A binder for this site on an S1 motif domain-containing protein from a Planctomycetota bacterium faces a mixed chemical problem. The surface, built largely from strands, sets nonpolar side chains among acidic and basic ones. Covering a greasy group is generally favorable, but taking water from a charged one costs energy unless a partner replaces it.

The structures here are computed, and every effect on binding is a prediction drawn from them, not a measurement.

Target sequence: MSCDWLKPYIGCVVVCDLDEFYLVIGTLTDVSDLHLAFVDADLHDHREANSTKEVYVMETRKIGVRVNRARLAIPLHRLVGISRMDEVVA

Starting binder: SFLETIARVKEKYKDDPEIQELLQKIEDLYIAAGAPGVMPSEEFFDLVTALEELRRKREAEEAAAA

Folding the sequences together gives this model.
Amino acid sequence: MSCDWLKPYIGCVVVCDLDEFYLVIGTLTDVSDLHLAFVDADLHDHREANSTKEVYVMETRKIGVRVNRARLAIPLHRLVGISRMDEVVA
Amino acid sequence: SFLETIARVKEKYKDDPEIQELLQKIEDLYIAAGAPGVMPSEEFFDLVTALEELRRKREAEEAAAA
């Protein structure tokens, strides 16, 4: 069962936790046993932020994705967790 | 791990030179990146997109032949 559980997220704007510092927020377009692919993504390094990741995500929900990668792929093994943006709660 | 998954996919498609070439390029990119968090790039996106299109085509061909 490598990536089948991720398929319902395809086409959704998602929040992906990669590690304690990195987020990806963007539209998930493909998954495989090797990778997740996104378009219109924010690859966000949260290491020096003055707010929590949760505050950052809620801000993004309000103002829209701060796209810094038109196309982005990450190795599947970087994924710690995934949520749909419309299911994030304060 | 990523490299273990690459090795498993290489074995599954051992007789497919197009897939092998793409897997080798992806592996080389991963190894050259070196550190966590360095790899997500347009090059990785393009390589893995091409790979997954070929994998889907091959799997569809096998399903039709069965």
């Amino acid at each position: 069962m490598s990536c089948d559980w991720l398929k319902p997220y395809i086409g959704c704007v998602v929040v992906c936790d990669l590690d304690e510092f990195y987020l990806v927020i963007g539209t998930l377009t493909d998954v495989s046993d090797l990778h997740l692919a996104f378009v219109d993504a924010d690859l966000h390094d949260h290491r020096e932020a003055n707010s929590t990741k949760e505050v950052y995500v809620m801000e993004t929900r309000k103002i829209g994705v701060r796209v810094n990668r038109a196309r982005l792929a990450i190795p599947l093994h970087r994924l710690v967790g995934i949520s749909r943006m419309d299911e994030v709660v304060a | 791990s990523f490299l273990e998954t690459i090795a498993r996919v290489k074995e599954k498609y051992k007789d497919d030179p197009e897939i092998q070439e793409l897997l080798q390029k992806i592996e080389d990119l991963y190894i050259a990146a070196g550190a966590p968090g360095v790899m997500p790039s347009e090059e990785f996106f393009d390589l893995v997109t091409a790979l997954e299109e070929l994998r889907r085509k091959r799997e569809a061909e096998e399903a039709a032949a069965a």

Mutations are always in the helical binder. Each variant is compared with the baseline, the best design so far, and its mutations carry forward only if it becomes the new baseline.

## Variant 1: positions 2 and 8

The mutations are Phe2 to Leu and Arg8 to Lys, both in helix 1. Phe2 rests against target Leu34 and Pro75, while Arg8 has no lasting partner. Predicted binding is weaker. Leu2 reaches the same residues, but binder Ile6 loses target Leu34, suggesting that the larger ring supports packing nearby.

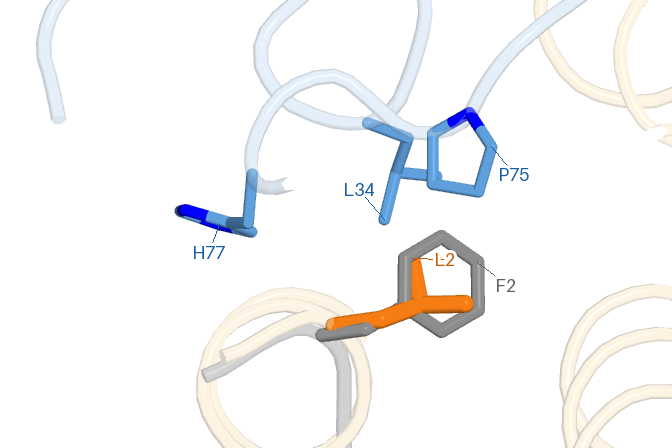
Phe2 to Leu, with the old side chain gray, the new one orange, and target Leu34, Pro75 and His77 blue. In every panel, a dashed line is a polar contact in that particular model; the discussion ignores those that don't recur across predictions.

## Variant 2: positions 2 and 55

Phe2 to Thr alters that same contact with target Leu34 and Pro75, and Arg55 to Asn replaces helix 4's salt bridge to target Asp33. The pair is predicted to be severely damaging. No reliable bound arrangement emerges, so lost packing and lost charge pairing are only possible explanations.

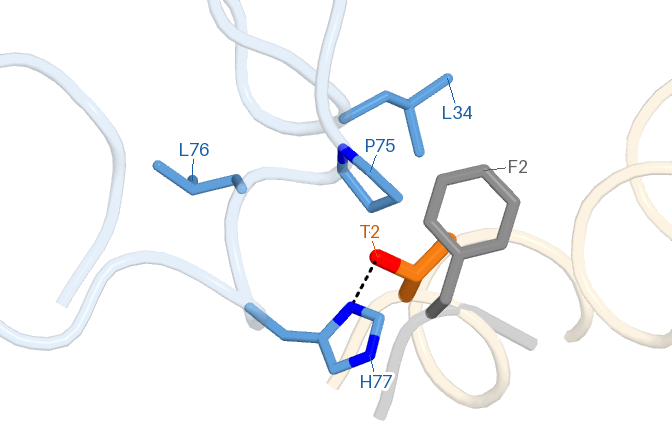
Phe2 to Thr beside target Leu34, Pro75 and His77.

## Variant 3: positions 42 and 56

In helix 4, Glu42 to Trp and Arg56 to Lys change residues that form salt bridges with target Arg71 and Asp30, respectively. Predicted binding is much weaker. Lys56 keeps its bridge, while Trp42 finds no stable contact. A bulky ring without a partner may be costly, though the two effects cannot be separated.

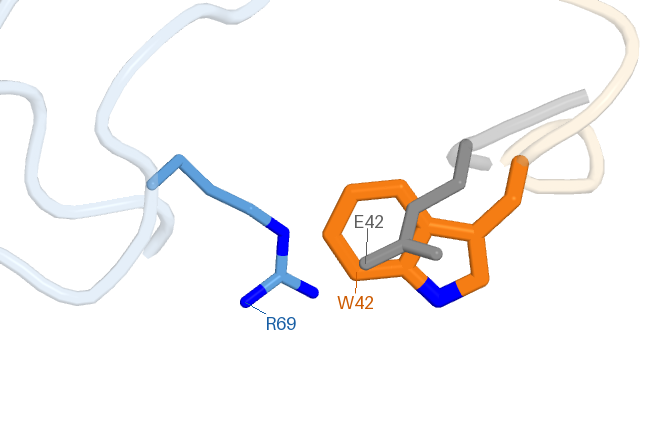
Glu42 to Trp near target Arg69, with the old binder overlaid on the new pose.

## Variant 4: positions 36, 48 and 53

This variant combines Pro36 to Asp, Val48 to Leu and Glu53 to Lys. Pro36, in helix 3, grazes target Arg78. In helix 4, Val48 meets target His35 and Glu53 has no regular contact.

The combination is predicted to improve binding and becomes the baseline. Leu48 spans target Leu34 and His35, Asp36 brushes target Tyr22, and Lys53 stays free. Binder Ser1 and Phe2 gain backbone hydrogen bonds to target His77, and binder Val38 meets target Tyr22. Leucine's longer reach plausibly buries more nonpolar surface, but the gain belongs to the trio.

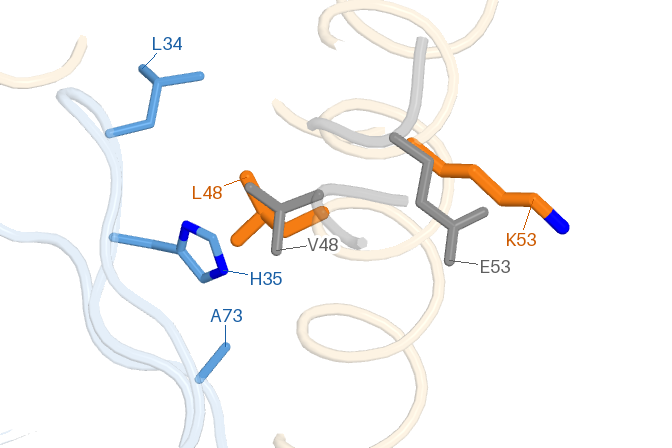
Val48 to Leu and Glu53 to Lys, with target Leu34, His35 and Ala73.

## Variant 5: positions 30 and 41

Tyr30 to Gln changes a helix 2 ring lying against target Pro75, and Ser41 to Gln lengthens an unengaged loop residue. Together they are predicted to impair binding greatly. Gln41 contacts target Leu72 and hydrogen bonds to the target Ala73 backbone, but Gln30 only skims Pro75, and the bonds to target His77 disappear. Aromatic faces pack well against proline, which may be what glutamine fails to replace.

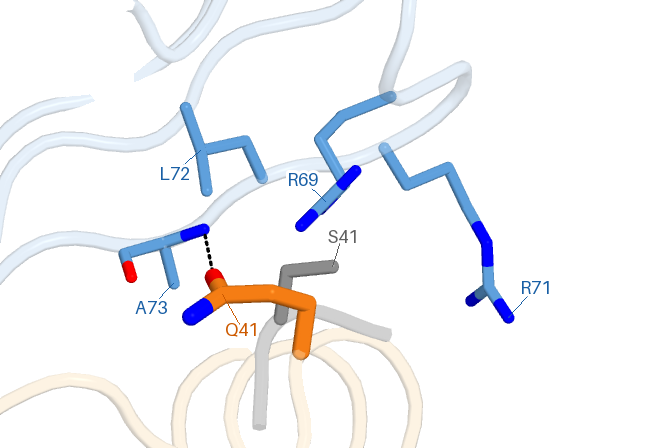
Ser41 to Gln near target Arg71, Leu72 and Ala73.

## Variant 6: positions 36 and 45

Asp36 to Lys reverses a charge lightly touching target Tyr22. Phe45 to Tyr adds a hydroxyl to a helix 4 ring covering target Ala37, Arg71, Leu72 and Ala73.

The pair is predicted to be advantageous, and both mutations enter the baseline. Tyr45 keeps the same neighbors and Lys36 has no steady partner. Binder Met39 moves from target Pro75 to Tyr22 and Leu43, while binder Ser1 and Val38 lose their recent contacts. The repacking may help, but the contacts offer no clear explanation.

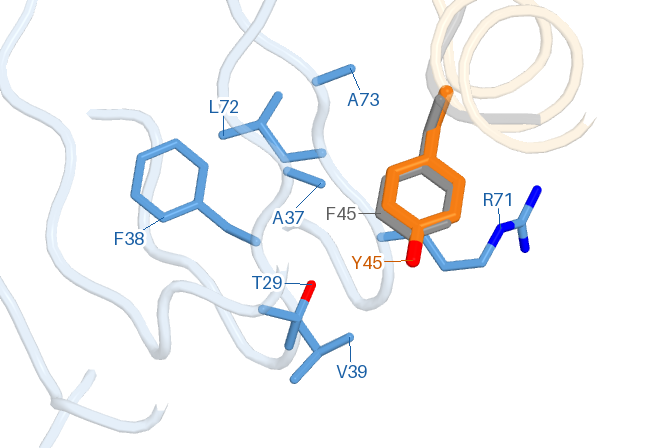
Phe45 to Tyr among target Ala37, Arg71, Leu72 and Ala73.

## Variant 7: positions 6 and 39

Ile6 to Asn accompanies Met39 to Ile. Ile6 leans on target Leu34, and Met39, in helix 3, on target Tyr22, Leu43 and Arg78. The changes are predicted to be tolerated, with binding about level, so the baseline stands. Asn6 hardly reaches Leu34, Ile39 trades Arg78 for target Ile74, and binder Pro40 picks up target Pro75. Gains and losses may balance.

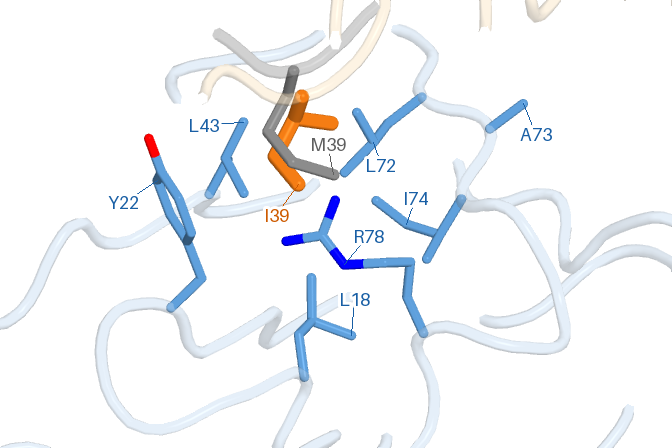
Met39 to Ile with target Tyr22, Leu43, Ile74 and Arg78.

## Variant 8: positions 5 and 48

Here the mutations are Thr5 to Glu and Leu48 to Ser. Thr5 sits against target Asp33 and Leu34, and Leu48 against target Leu34 and His35. Predicted binding is far weaker. Ser48 retains only His35, and Glu5 makes just glancing contact. Both the loss of cover on Leu34 and a negative charge near Asp33 could contribute.

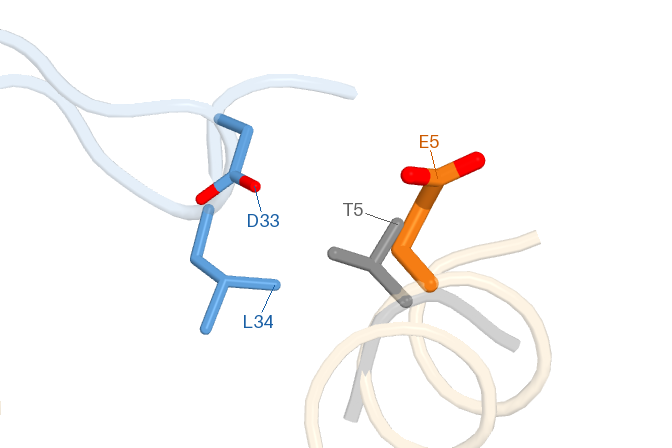
Thr5 to Glu beside target Asp33 and Leu34.

## Variant 9: positions 5, 44 and 48

Thr5 to Ile and Leu48 to Met revisit those neighbors of target Leu34, while Phe44 to Asn replaces a helix 4 ring on target Ala73 and Pro75. The set is predicted to be very damaging. Ile5 and Met48 both still contact Leu34, and Asn44 hydrogen bonds to the Ala73 backbone. That bond is probably poor compensation for the ring's buried surface.

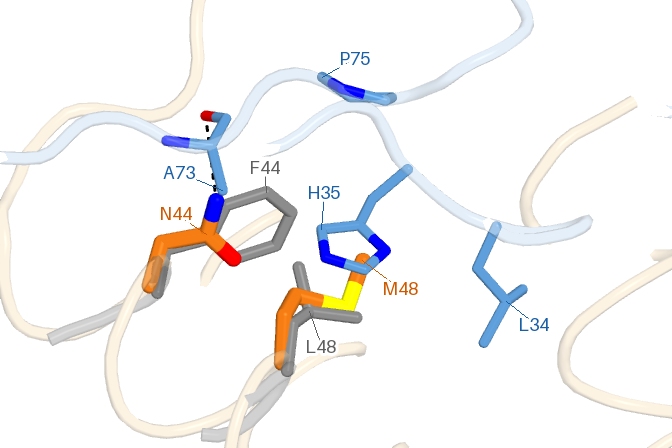
Leu48 to Met and Phe44 to Asn, with target Leu34, His35, Ala73 and Pro75.

## Variant 10: positions 2 and 45

Phe2 to Tyr modifies the ring on target Leu34 and Pro75, and Tyr45 to Gln replaces the one on target Ala37, Arg71, Leu72 and Ala73. This is predicted to impair binding sharply. The binder shifts, and Tyr2 adds target His77 and a hydrogen bond to the Leu34 backbone. Gln45 loses Ala37 and Arg71, hinting that a broad ring helps seat helix 4 across the strands.

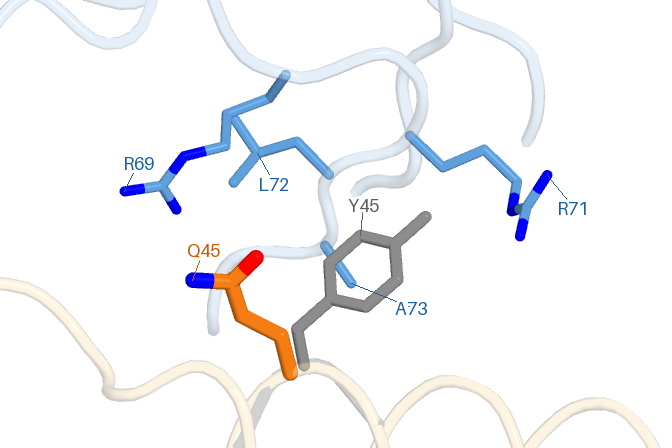
Tyr45 to Gln near target Arg71, Leu72 and Ala73, with the old binder overlaid on the new pose.

## Variant 11: positions 30 and 42

Tyr30 to Thr shortens a partner of target Pro75. Glu42 to Val changes a residue that now only brushes target Ala70 and Arg71. Predicted binding is weaker. Neither new side chain holds a contact, and binder Thr5, Ile6 and Met39 each lose some packing. As in variant 5, removing the ring from Pro75 is a likely factor.

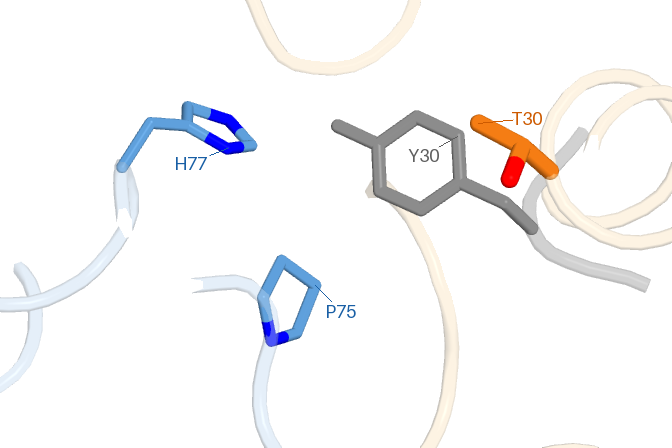
Tyr30 to Thr near target Pro75 and His77.

## Variant 12: positions 9, 30 and 55

Val9 to Lys, Tyr30 to Trp and Arg55 to Asn come together. Val9 grazes target Asp33, Arg55 forms a salt bridge with it, and Tyr30 covers target Pro75. The result is much weaker predicted binding. Lys9 now bridges to Asp33, Trp30 touches Pro75 and target His77, and Asn55 disengages. These contacts do not readily explain the drop, although variant 2 also suggests that Arg55 is hard to replace.

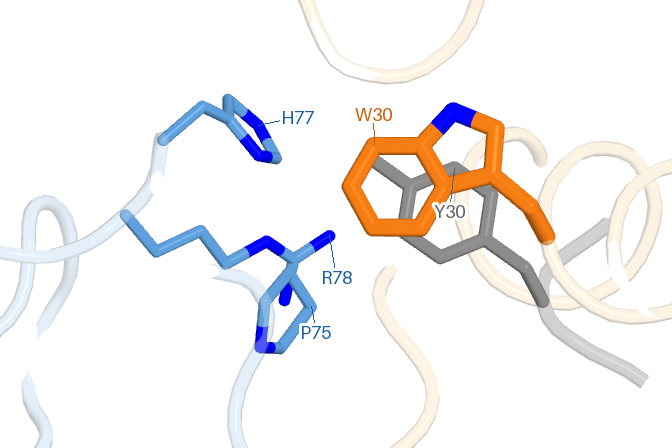
Tyr30 to Trp with target Pro75, His77 and Arg78.

## Variant 13: positions 42, 45 and 56

Helix 4 receives Glu42 to Ala, Tyr45 to Ser and Arg56 to Gln. Glu42 skims target Arg71, Tyr45 lies across the strands, and Arg56 pairs with target Asp30. The trio is predicted to be highly damaging. Ser45 hydrogen bonds to the target Ala73 backbone and Gln56 to Asp30, while binder Asp46 loses its bridge to Arg71. Hydrogen bonds seem unable to replace the ring packing and charge pairs.

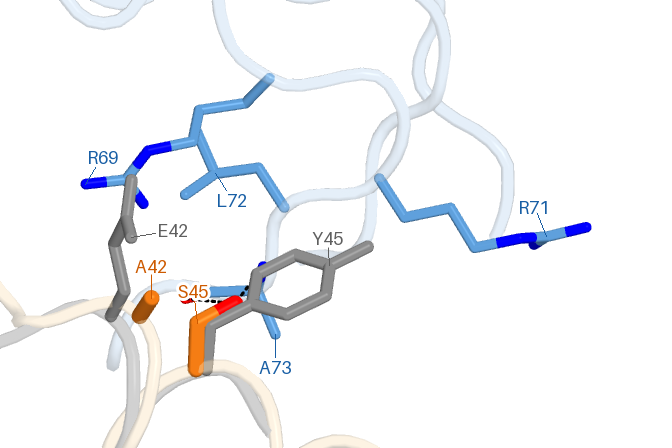
Tyr45 to Ser and Glu42 to Ala near target Arg69, Arg71 and Ala73, with the old binder overlaid on the new pose.

## Variant 14: positions 42 and 46

Glu42 to Leu and Asp46 to Gln neutralize two acids near target Arg71, which Glu42 grazes and Asp46 holds in a salt bridge. Predicted binding is essentially unchanged, and the baseline stays. Leu42 touches Arg71 lightly and Gln46 lets go. The bridge appears dispensable, perhaps because water serves these charges nearly as well.

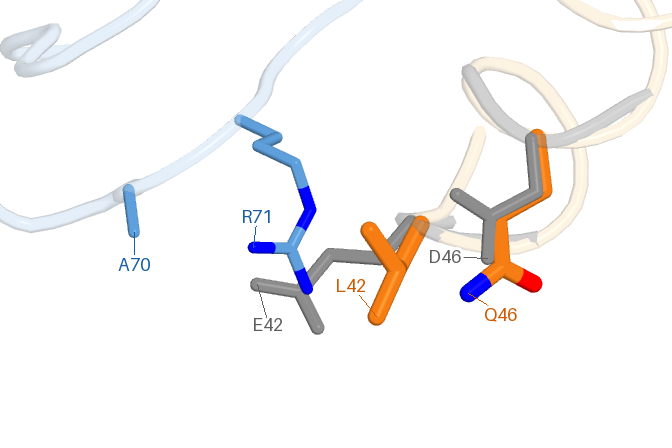
Glu42 to Leu and Asp46 to Gln beside target Ala70 and Arg71.

## Variant 15: positions 44, 51 and 52

The mutations are Phe44 to Ala, Leu51 to Tyr and Glu52 to Asp. Phe44 covers target Ala73 and Pro75, Leu51 brushes target Leu34, and Glu52 meets target Ser32 near Asp33. They are predicted to impair binding severely. In a shifted pose, Ala44 loses contact, Tyr51 hydrogen bonds to Asp33, and Asp52 sits near the like charge of target Asp30. Losing the ring is a plausible cause, as in variant 9.

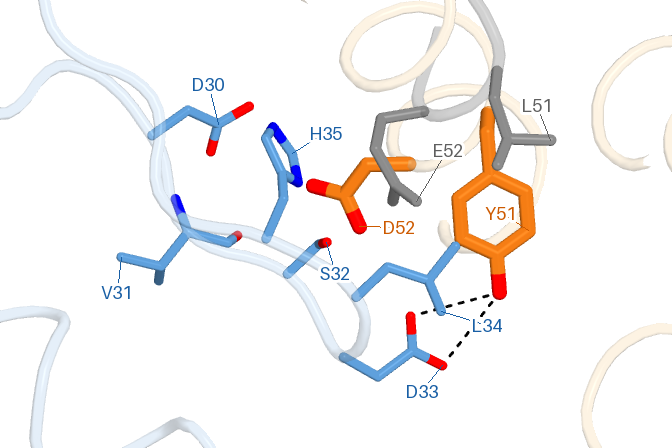
Glu52 to Asp and Leu51 to Tyr, with target Asp30, Ser32, Asp33 and Leu34.

## Variant 16: positions 36 and 40

Lys36 to Asp and Pro40 to Glu put acids at two helix 3 positions without steady contacts. Predicted binding is stronger, and both mutations are kept. Asp36 forms a salt bridge with target Arg78, and Glu40 lightly touches target Leu43 and Arg69. Binder Ala35 gains a backbone hydrogen bond to Arg78, while binder Val38 and Met39 add target Pro75 and Leu18, respectively.

Negative charge probably suits this arginine-bearing edge. Context seems to matter, though, since Asp36 makes no such bridge in variant 4 and is replaced in the favorable variant 6.

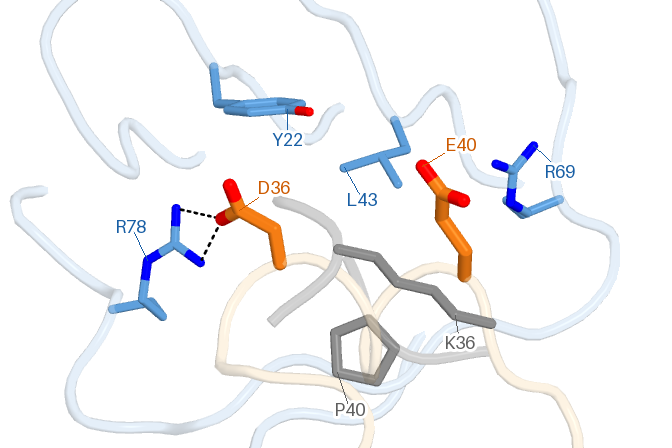
Pro40 to Glu and Lys36 to Asp, with target Leu43, Arg69 and Arg78.

## What the predictions favor

Variant 16 is the best design overall, with much stronger predicted binding than the start and a confidently modeled interface. Its net mutations are Pro36 to Asp, Pro40 to Glu, Phe45 to Tyr, Val48 to Leu and Glu53 to Lys.

Final binder: SFLETIARVKEKYKDDPEIQELLQKIEDLYIAAGADGVMESEEFYDLLTALEKLRRKREAEEAAAA

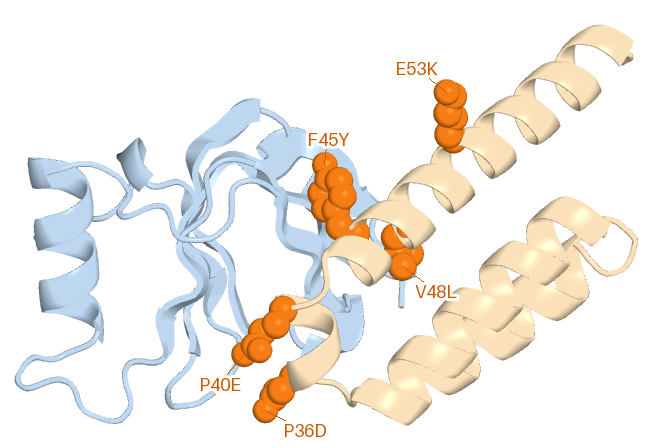
The final complex, with the target pale blue, the binder pale orange, and side chains that differ from the start as orange spheres.

Every variant changes several residues, so preferences at single positions are inferences. The predictions favor aromatic rings at binder positions 44 and 45 over the target stretch from Arg71 to Pro75, with Phe2 and Tyr30 retained nearby. They also favor substantial nonpolar side chains at position 48, against target Leu34 and His35, and at position 39, near target Leu43.

Around this core, they favor matched charges: binder Arg55 and Arg56 facing target Asp33 and Asp30, and helix 3 acids toward target Arg78 and Arg69. Binder positions 6 and 46 look more forgiving, and position 42 accepts leucine. The changes to avoid are stripping the charge from Arg55 and swapping core rings or Leu48 for small or polar side chains, even when the replacement gains a hydrogen bond.